Biochemist: The target is an actinomycete diadenosine tetraphosphate (Ap4A) hydrolase of the HIT family, or possibly one domain of it: MRYPKAVTSRPTPHSGCLFCRPDDPESNEVLVEGDLVYVRRDNYPAAKGHVEVVPLRHVESYFDLTPEEAAETHELVKKARRMLDEEFHPDGYTIGINEGRAAGRTVDHVHIHLIPRYTGDVADPRGGVRHVLPGTDPDRWGA

The starting design is a 64-residue minibinder: MQFLVKHWLRRARRAARKAGKGEEELEEFERRAKRVRDYDEALAFRRELRRFLEENGLEEAYRQ

Computed backbone of the complex, before any changes:
Amino acid sequence: MRYPKAVTSRPTPHSGCLFCRPDDPESNEVLVEGDLVYVRRDNYPAAKGHVEVVPLRHVESYFDLTPEEAAETHELVKKARRMLDEEFHPDGYTIGINEGRAAGRTVDHVHIHLIPRYTGDVADPRGGVRHVLPGTDPDRWGA
Amino acid sequence: MQFLVKHWLRRARRAARKAGKGEEELEEFERRAKRVRDYDEALAFRRELRRFLEENGLEEAYRQ
């Protein structure tokens, strides 16, 4: 399968995008700087240690990441997980991407959420990411 | 694209400073960076910068 040629972005950074300014301490607390991708703490964390893995290029769709961007994204998710394990000792992780506004994206720049999970943080964690929509009932699975 | 090439140069300069070598050669990369206009050119620039880092034993410092 051939990756589509990357669409040339404008030379000027997108002025309203916080993810395009990892060097701005007012907007970003950066944990890891890679060549094409970085890791930042979430400004409104869902759980302690919540971070995002973000390409440096302003790209709106996860599906438009270049192969090298995708490879480094995976590497930095793994590196961030190791750092979070050492700092917070979580019991698991929820990992996700809100692709498109229908999925709840509010900033049009790819960001992969890495959310540490702790035993007891919800009463019944079964279902996981299915709970982004109402009506998930794990008891129907014979549990 | 100027943000990306500046990012890679900052990392390279830091590596060169830590290693005590290579900073003078990076001045040419700074001049070449000014001509980068799109992502394909930025990636070509990055490949050349990485070759320089390899040839000068700066790769490990660069990744730090």

What is the site like?

Structural biologist: It spans the target's N-terminal stretch, including Y3, V7, T12 and P13, an acidic patch with D23, E33 and D35, the leucines L36 and L56, and a helix carrying E68, E69, E72 and K79. All structures and binding effects here are computed, so however plausible, they remain unmeasured.

Biochemist: The starting design has no reliable placement on the target, so no contacts can be assigned. Do F3Y and Y39I, in the binder's first and third helices, improve or worsen binding?

Structural biologist: Neither; the pair is predicted to be about neutral. This mutant has no reliable placement either, so it says little about these positions. The starting design stays.

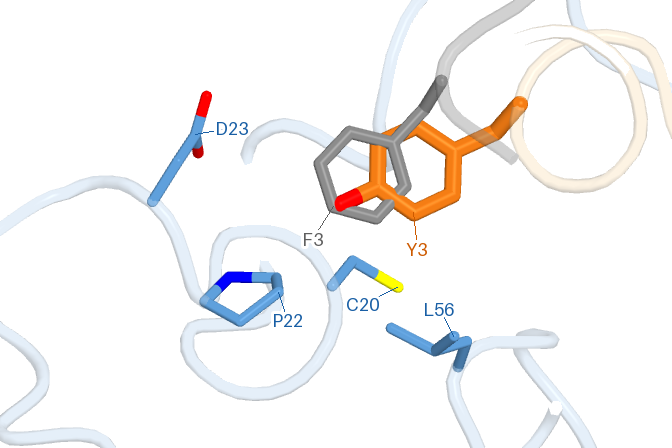
Binder F3Y near target C20, P22, D23 and L56, with the old side chain gray, the new one orange and target residues blue. These views use one predicted model apiece and draw its polar contacts as dashes; the text counts only contacts that most of the models share.

Biochemist: Still on the starting design, take K6N in helix 1, G22S in a loop, E27A in helix 2 and D40E in helix 3. Do they favour binding?

Structural biologist: They favour it in the prediction, and all four carry forward. None of the new residues touches the target steadily, so the effect may be indirect, and no single substitution can be credited.

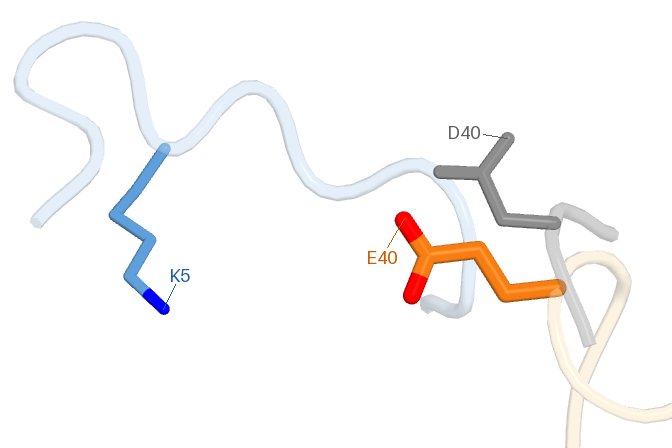
Binder D40E with target K5.

Biochemist: Binder R46, in helix 3, now forms salt bridges with target D35 and E68 and lies against L36. Which binds more tightly, R46W or the best design so far?

Structural biologist: The best design so far, by prediction. The mutant no longer docks convincingly, probably because tryptophan cannot replace a positive charge between carboxylates.

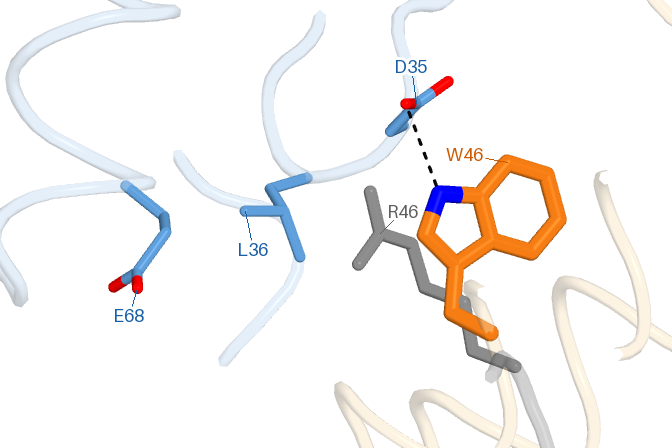
Binder R46W with target D35, L36 and E68.

Biochemist: Binder H7, in helix 1, rests against target E33 and L56 and hydrogen-bonds to the G34 backbone. What is expected of H7F?

Structural biologist: Probably diminished binding, with no dependable pose. Phenylalanine keeps an aromatic ring but lacks the nitrogens, so the lost hydrogen bond is a likely cause.

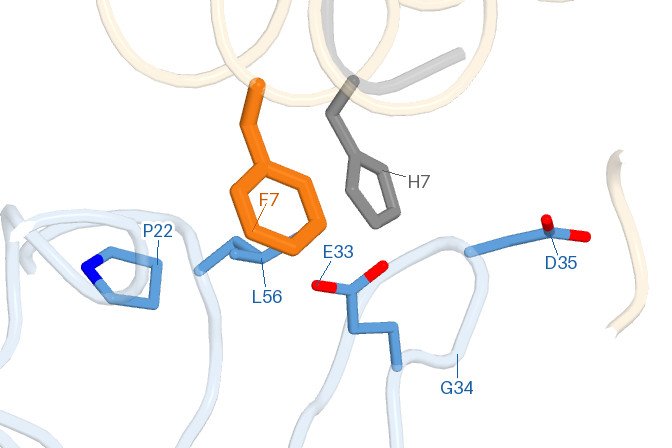
Binder H7F with target E33, G34, D35 and L56.

Biochemist: Binder F3 sits against target P22 and L56. Does F3A improve or worsen binding?

Structural biologist: It is predicted to worsen it, and the placement becomes uncertain. A methyl group presumably cannot cover the nonpolar surface that the ring did.

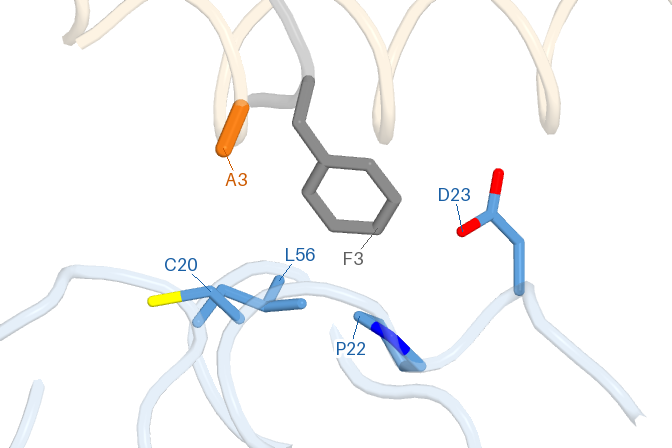
Binder F3A with target C20, P22, D23 and L56.

Biochemist: Does R46F, replacing the binder arginine that pairs with target D35 and E68, favour or disfavour binding?

Structural biologist: It disfavours binding in the model, leaving no settled pose. This ring is smaller than tryptophan's but equally unable to form salt bridges.

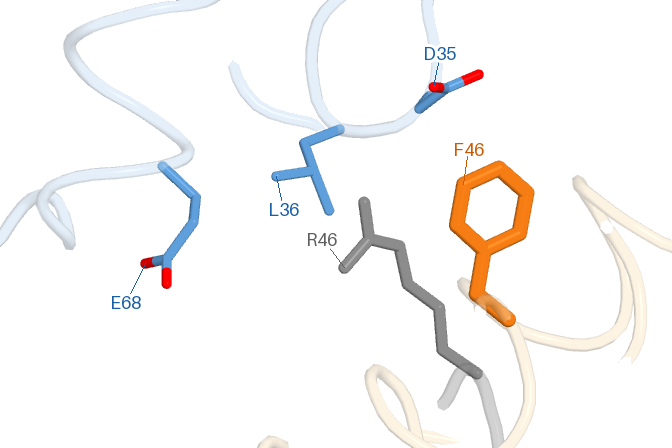
Binder R46F with target D35, L36 and E68.

Biochemist: That arginine also touches target L36. Which binds more tightly, the aliphatic R46I or the best design so far?

Structural biologist: The best design so far is predicted to, and the mutant's docking is unreliable. Three hydrophobic shapes share this result, suggesting that arginine's charge and reach matter more than its contact with the leucine.

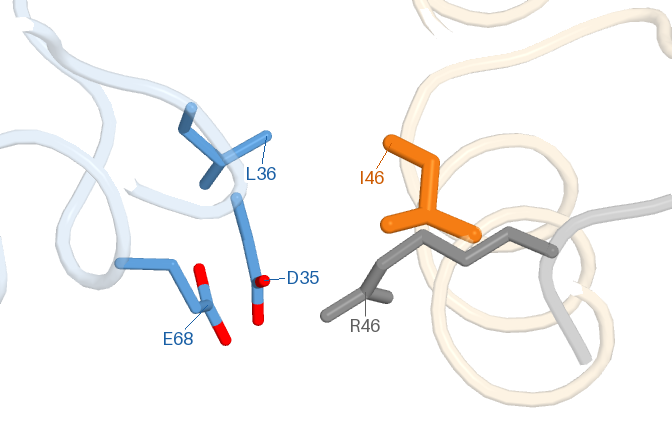
Binder R46I with target D35, L36 and E68.

Biochemist: What is expected of N6K, S22G, R32A in helix 2, and R46W together? Of the old binder residues, only R46 steadily contacts the target.

Structural biologist: Probably much diminished binding, without a credible pose. R46W is unfavourable alone, and reverting positions 6 and 22 or removing R32 may add to the cost.

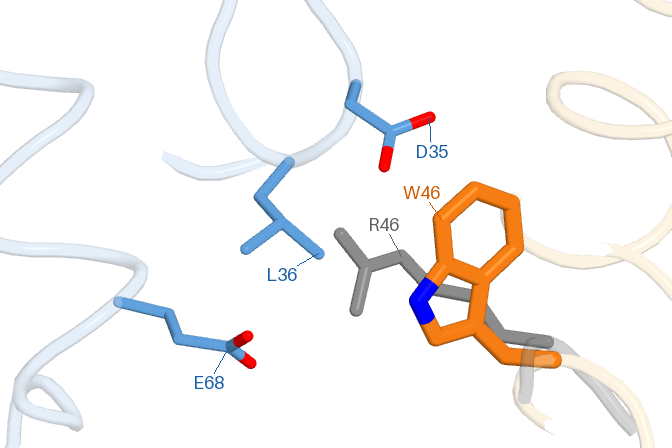
Binder R46W with target D35, L36 and E68, the mutant overlaid on the earlier design's pose.

Biochemist: Now combine N6K, H7R, R46W and, in helix 4, E59L. Binder H7 and R46 contact the target around D35, while N6 and E59 have no steady partners. Does this improve or worsen binding?

Structural biologist: It worsens predicted binding greatly, and no clear pose emerges. Two interface residues change at once, which plausibly explains it, though H7R's share cannot be separated.

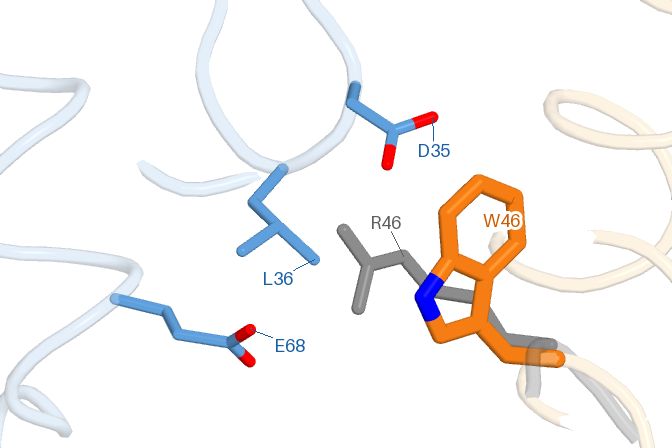
Binder R46W with target D35, L36 and E68, shown with the mutant superimposed on the earlier pose.

Biochemist: Binder W8, in helix 1, leans on target D35 and L36 and hydrogen-bonds to the D35 backbone. Does W8M favour or disfavour binding?

Structural biologist: It favours predicted binding and is kept. Methionine retains only the packing against D35, but the binder shifts: its L4 reaches target L36, H7 reaches D35, and R11 reaches E33. Binder F3 leaves target P22, and R46 loses its bridge to E68. The slimmer, flexible side chain may let helix 1 settle better.

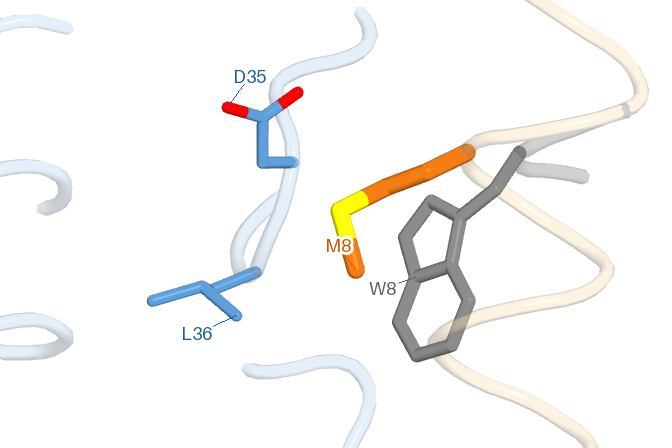
Binder W8M with target D35 and L36.

Biochemist: Binder Q2, early in helix 1, has no steady target contact. Which binds more tightly, Q2M or the best design so far?

Structural biologist: The best design so far, according to the prediction. Methionine finds no steady partner either, so the contacts don't explain the loss.

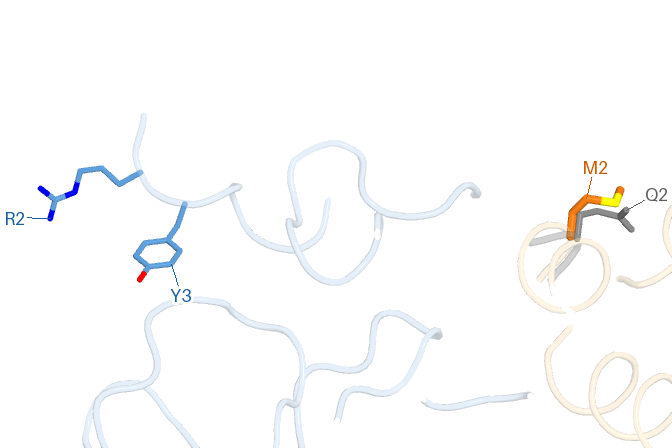
Binder Q2M with target R2 and Y3.

Biochemist: Binder R14, in helix 1, forms a salt bridge with target E33, and R50, in helix 3, with D35. What is expected of R14K with R50N?

Structural biologist: Probably unchanged binding, so both arginines stay. Binder K14 has no steady contact, N50 only grazes target D35, and binder Y62 stops packing against D35. These bridges seem dispensable, perhaps because exposed ion pairs compete with water.

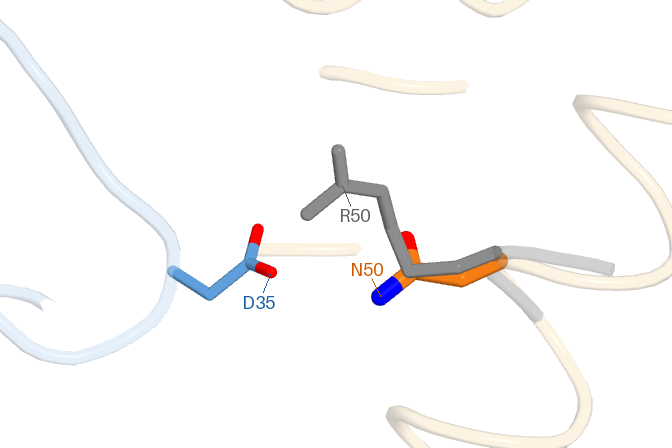
Binder R50N with target D35.

Biochemist: Neither binder D38, in the loop before helix 3, nor A42, within it, steadily touches the target. Do D38T and A42V improve or worsen binding?

Structural biologist: They are predicted to improve it, and both carry forward. T38 stays clear of the target and V42 just brushes its L36. Binder L4 loses target L36, and Y39 loses R57 and a hydrogen bond to E69. Less negative charge near an acidic surface might help, but the contacts offer no clear explanation, and neither substitution is isolated.

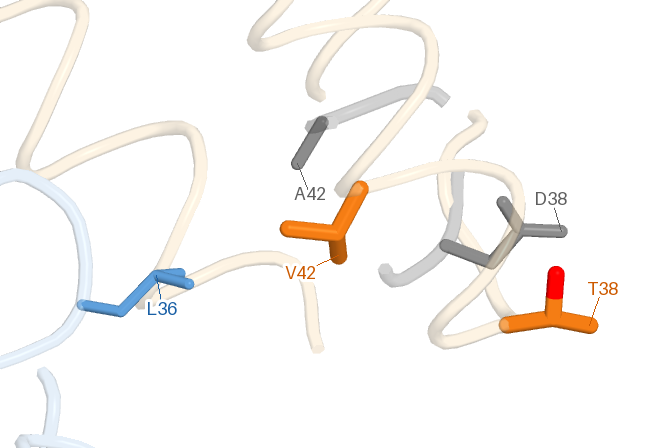
Binder D38T and A42V with target L36.

Biochemist: Binder R63, in helix 4, makes only glancing contact with target K79. Does R63D favour or disfavour binding?

Structural biologist: The prediction favours it, so it is kept. The backbone of binder D63 hydrogen-bonds to K79. Swapping a positive charge for a negative one probably eases the approach to that lysine, although no salt bridge appears.

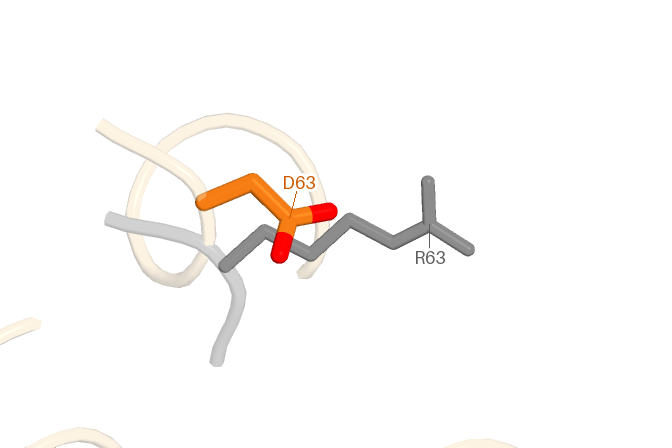
Binder R63D, with no target residue close enough to draw.

Biochemist: Binder F3 now nestles against target T12, P13 and L56, while E41, in helix 3, has no steady contact. Which binds more tightly, F3Y with E41D or the best design so far?

Structural biologist: The best design so far, by a wide predicted margin. The tyrosine lies against target R57 instead, and D41 finds no partner. Binder R46 gains target L36 but loses a bridge to E72, H7 loses D35, and Y39 loses V7. The displaced ring is a suspect, but this pair cannot settle that.

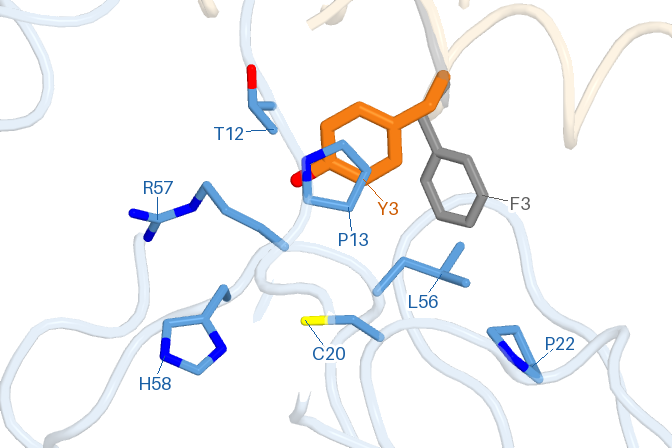
Binder F3Y with target T12, P13, L56 and R57.

Biochemist: Next come F3Y, L4F, R11L and D63N. Binder F3 and D63 are as just described, and L4 now touches target L36 and L56. Binder R11 packs along target E33 and G34, hydrogen-bonds to their backbone and bridges to D35. What is the expected outcome?

Structural biologist: Probably diminished binding. The tyrosine only skims target residues such as P22 and L56. Binder F4 meets target L56 and R57, L11 keeps only packing against E33, and N63 retains the backbone bond to K79. Among other shifts, binder R10 trades target D23 for E33. Losing R11's polar network may contribute, but the effects are entangled.

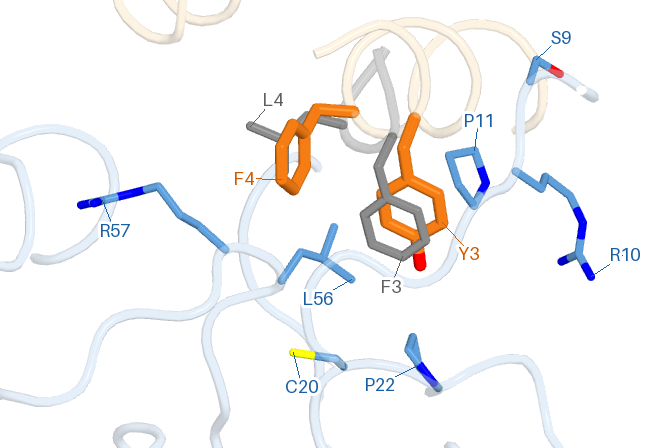
Binder F3Y and L4F with target residues including P22, L56 and R57.

Biochemist: And F3Y alone, replacing the ring against target T12, P13 and L56: does it improve or worsen binding?

Structural biologist: It worsens predicted binding sharply. The tyrosine keeps target P13 but exchanges T12 and L56 for R57. Despite new contacts from binder R10 and R46, M1 loses target V7, H7 loses D35, and Y39 loses target Y3. The hydroxyl seems to fit poorly in this largely nonpolar spot, and could account for the drop seen alongside E41D. Its earlier neutral showing came with another substitution, in a design without a defined pose.

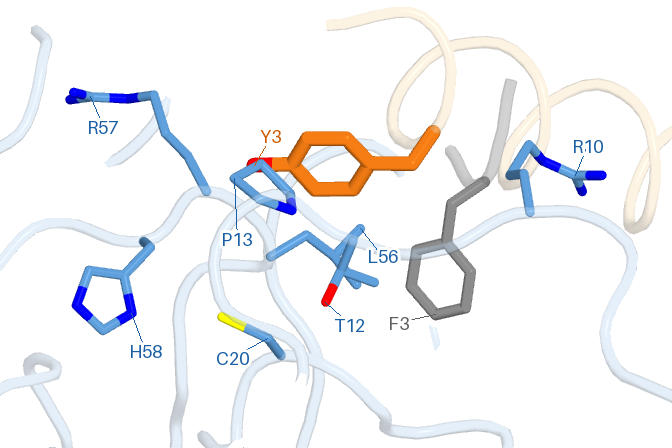
Binder F3Y with target T12, P13, L56 and R57.

Biochemist: Binder Y39 packs against target Y3, V7 and T66 and hydrogen-bonds to T66. Does Y39I favour or disfavour binding?

Structural biologist: It strongly disfavours binding in the model. Isoleucine merely grazes target R57, T66 and E69, and the binder shifts, with M1 losing target V7, F3 losing T12, and H7 losing D35. Tyrosine's long ring and hydroxyl probably brace the whole arrangement.

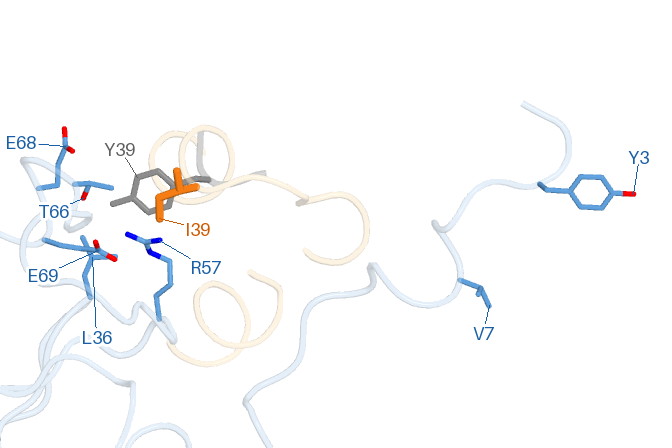
Binder Y39I with target Y3, V7, R57, T66 and E69.

Biochemist: Binder R10, in helix 1, forms a salt bridge with target D23. Which binds more tightly, R10E or the best design so far?

Structural biologist: The best design so far is expected to. Glutamate makes no steady contact, probably because the aspartate repels it. Binder Y39 also loses target V7, and L43 loses target Y3.

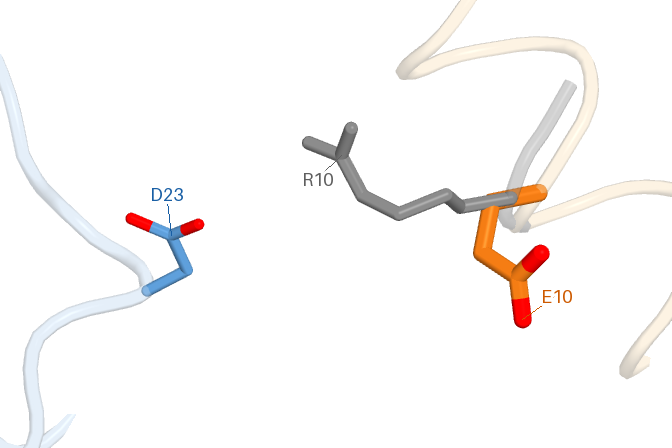
Binder R10E with target D23.

Biochemist: Which design comes out best overall?

Structural biologist: The one carrying K6N, W8M, G22S, E27A, D38T, D40E, A42V and R63D. It is predicted to bind far better than the start, with a confidently modelled interface: MQFLVNHMLRRARRAARKAGKSEEELAEFERRAKRVRTYEEVLAFRRELRRFLEENGLEEAYDQ

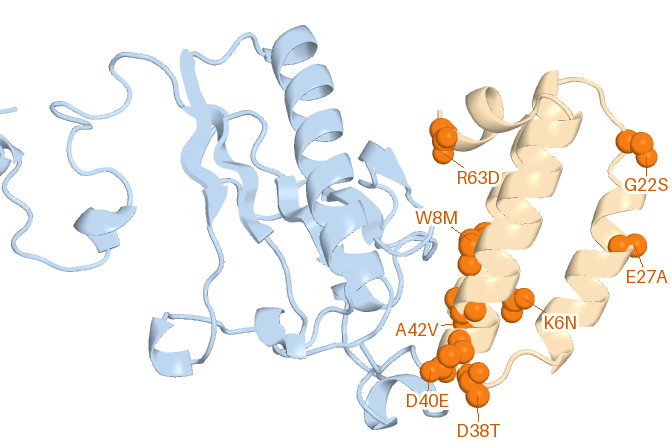
The final complex, with the target pale blue, the binder pale orange and side chains that differ from the start as orange spheres.

Biochemist: So what does this target want from a binder?

Structural biologist: The predictions favour two aromatic anchors: binder F3 against target T12, P13 and L56, and binder Y39 against target Y3, V7 and T66. Binder M1, L4 and L43 add packing around them. At binder position 7 they favour histidine, which hydrogen-bonds to the target's G34 backbone, and at position 8 methionine over tryptophan.

They also favour arginines facing the acidic patch: binder R46 to target D35 and E72, R10 to D23, and probably R11 along E33 to D35, although it never changes alone. Binder R14 and R50 look more tolerant. Beside target K79, aspartate is preferred to arginine at binder position 63.

On the binder, the predictions argue against alanine or tyrosine at 3, phenylalanine at 7, glutamate at 10, isoleucine at 39 and hydrophobic replacements at 46.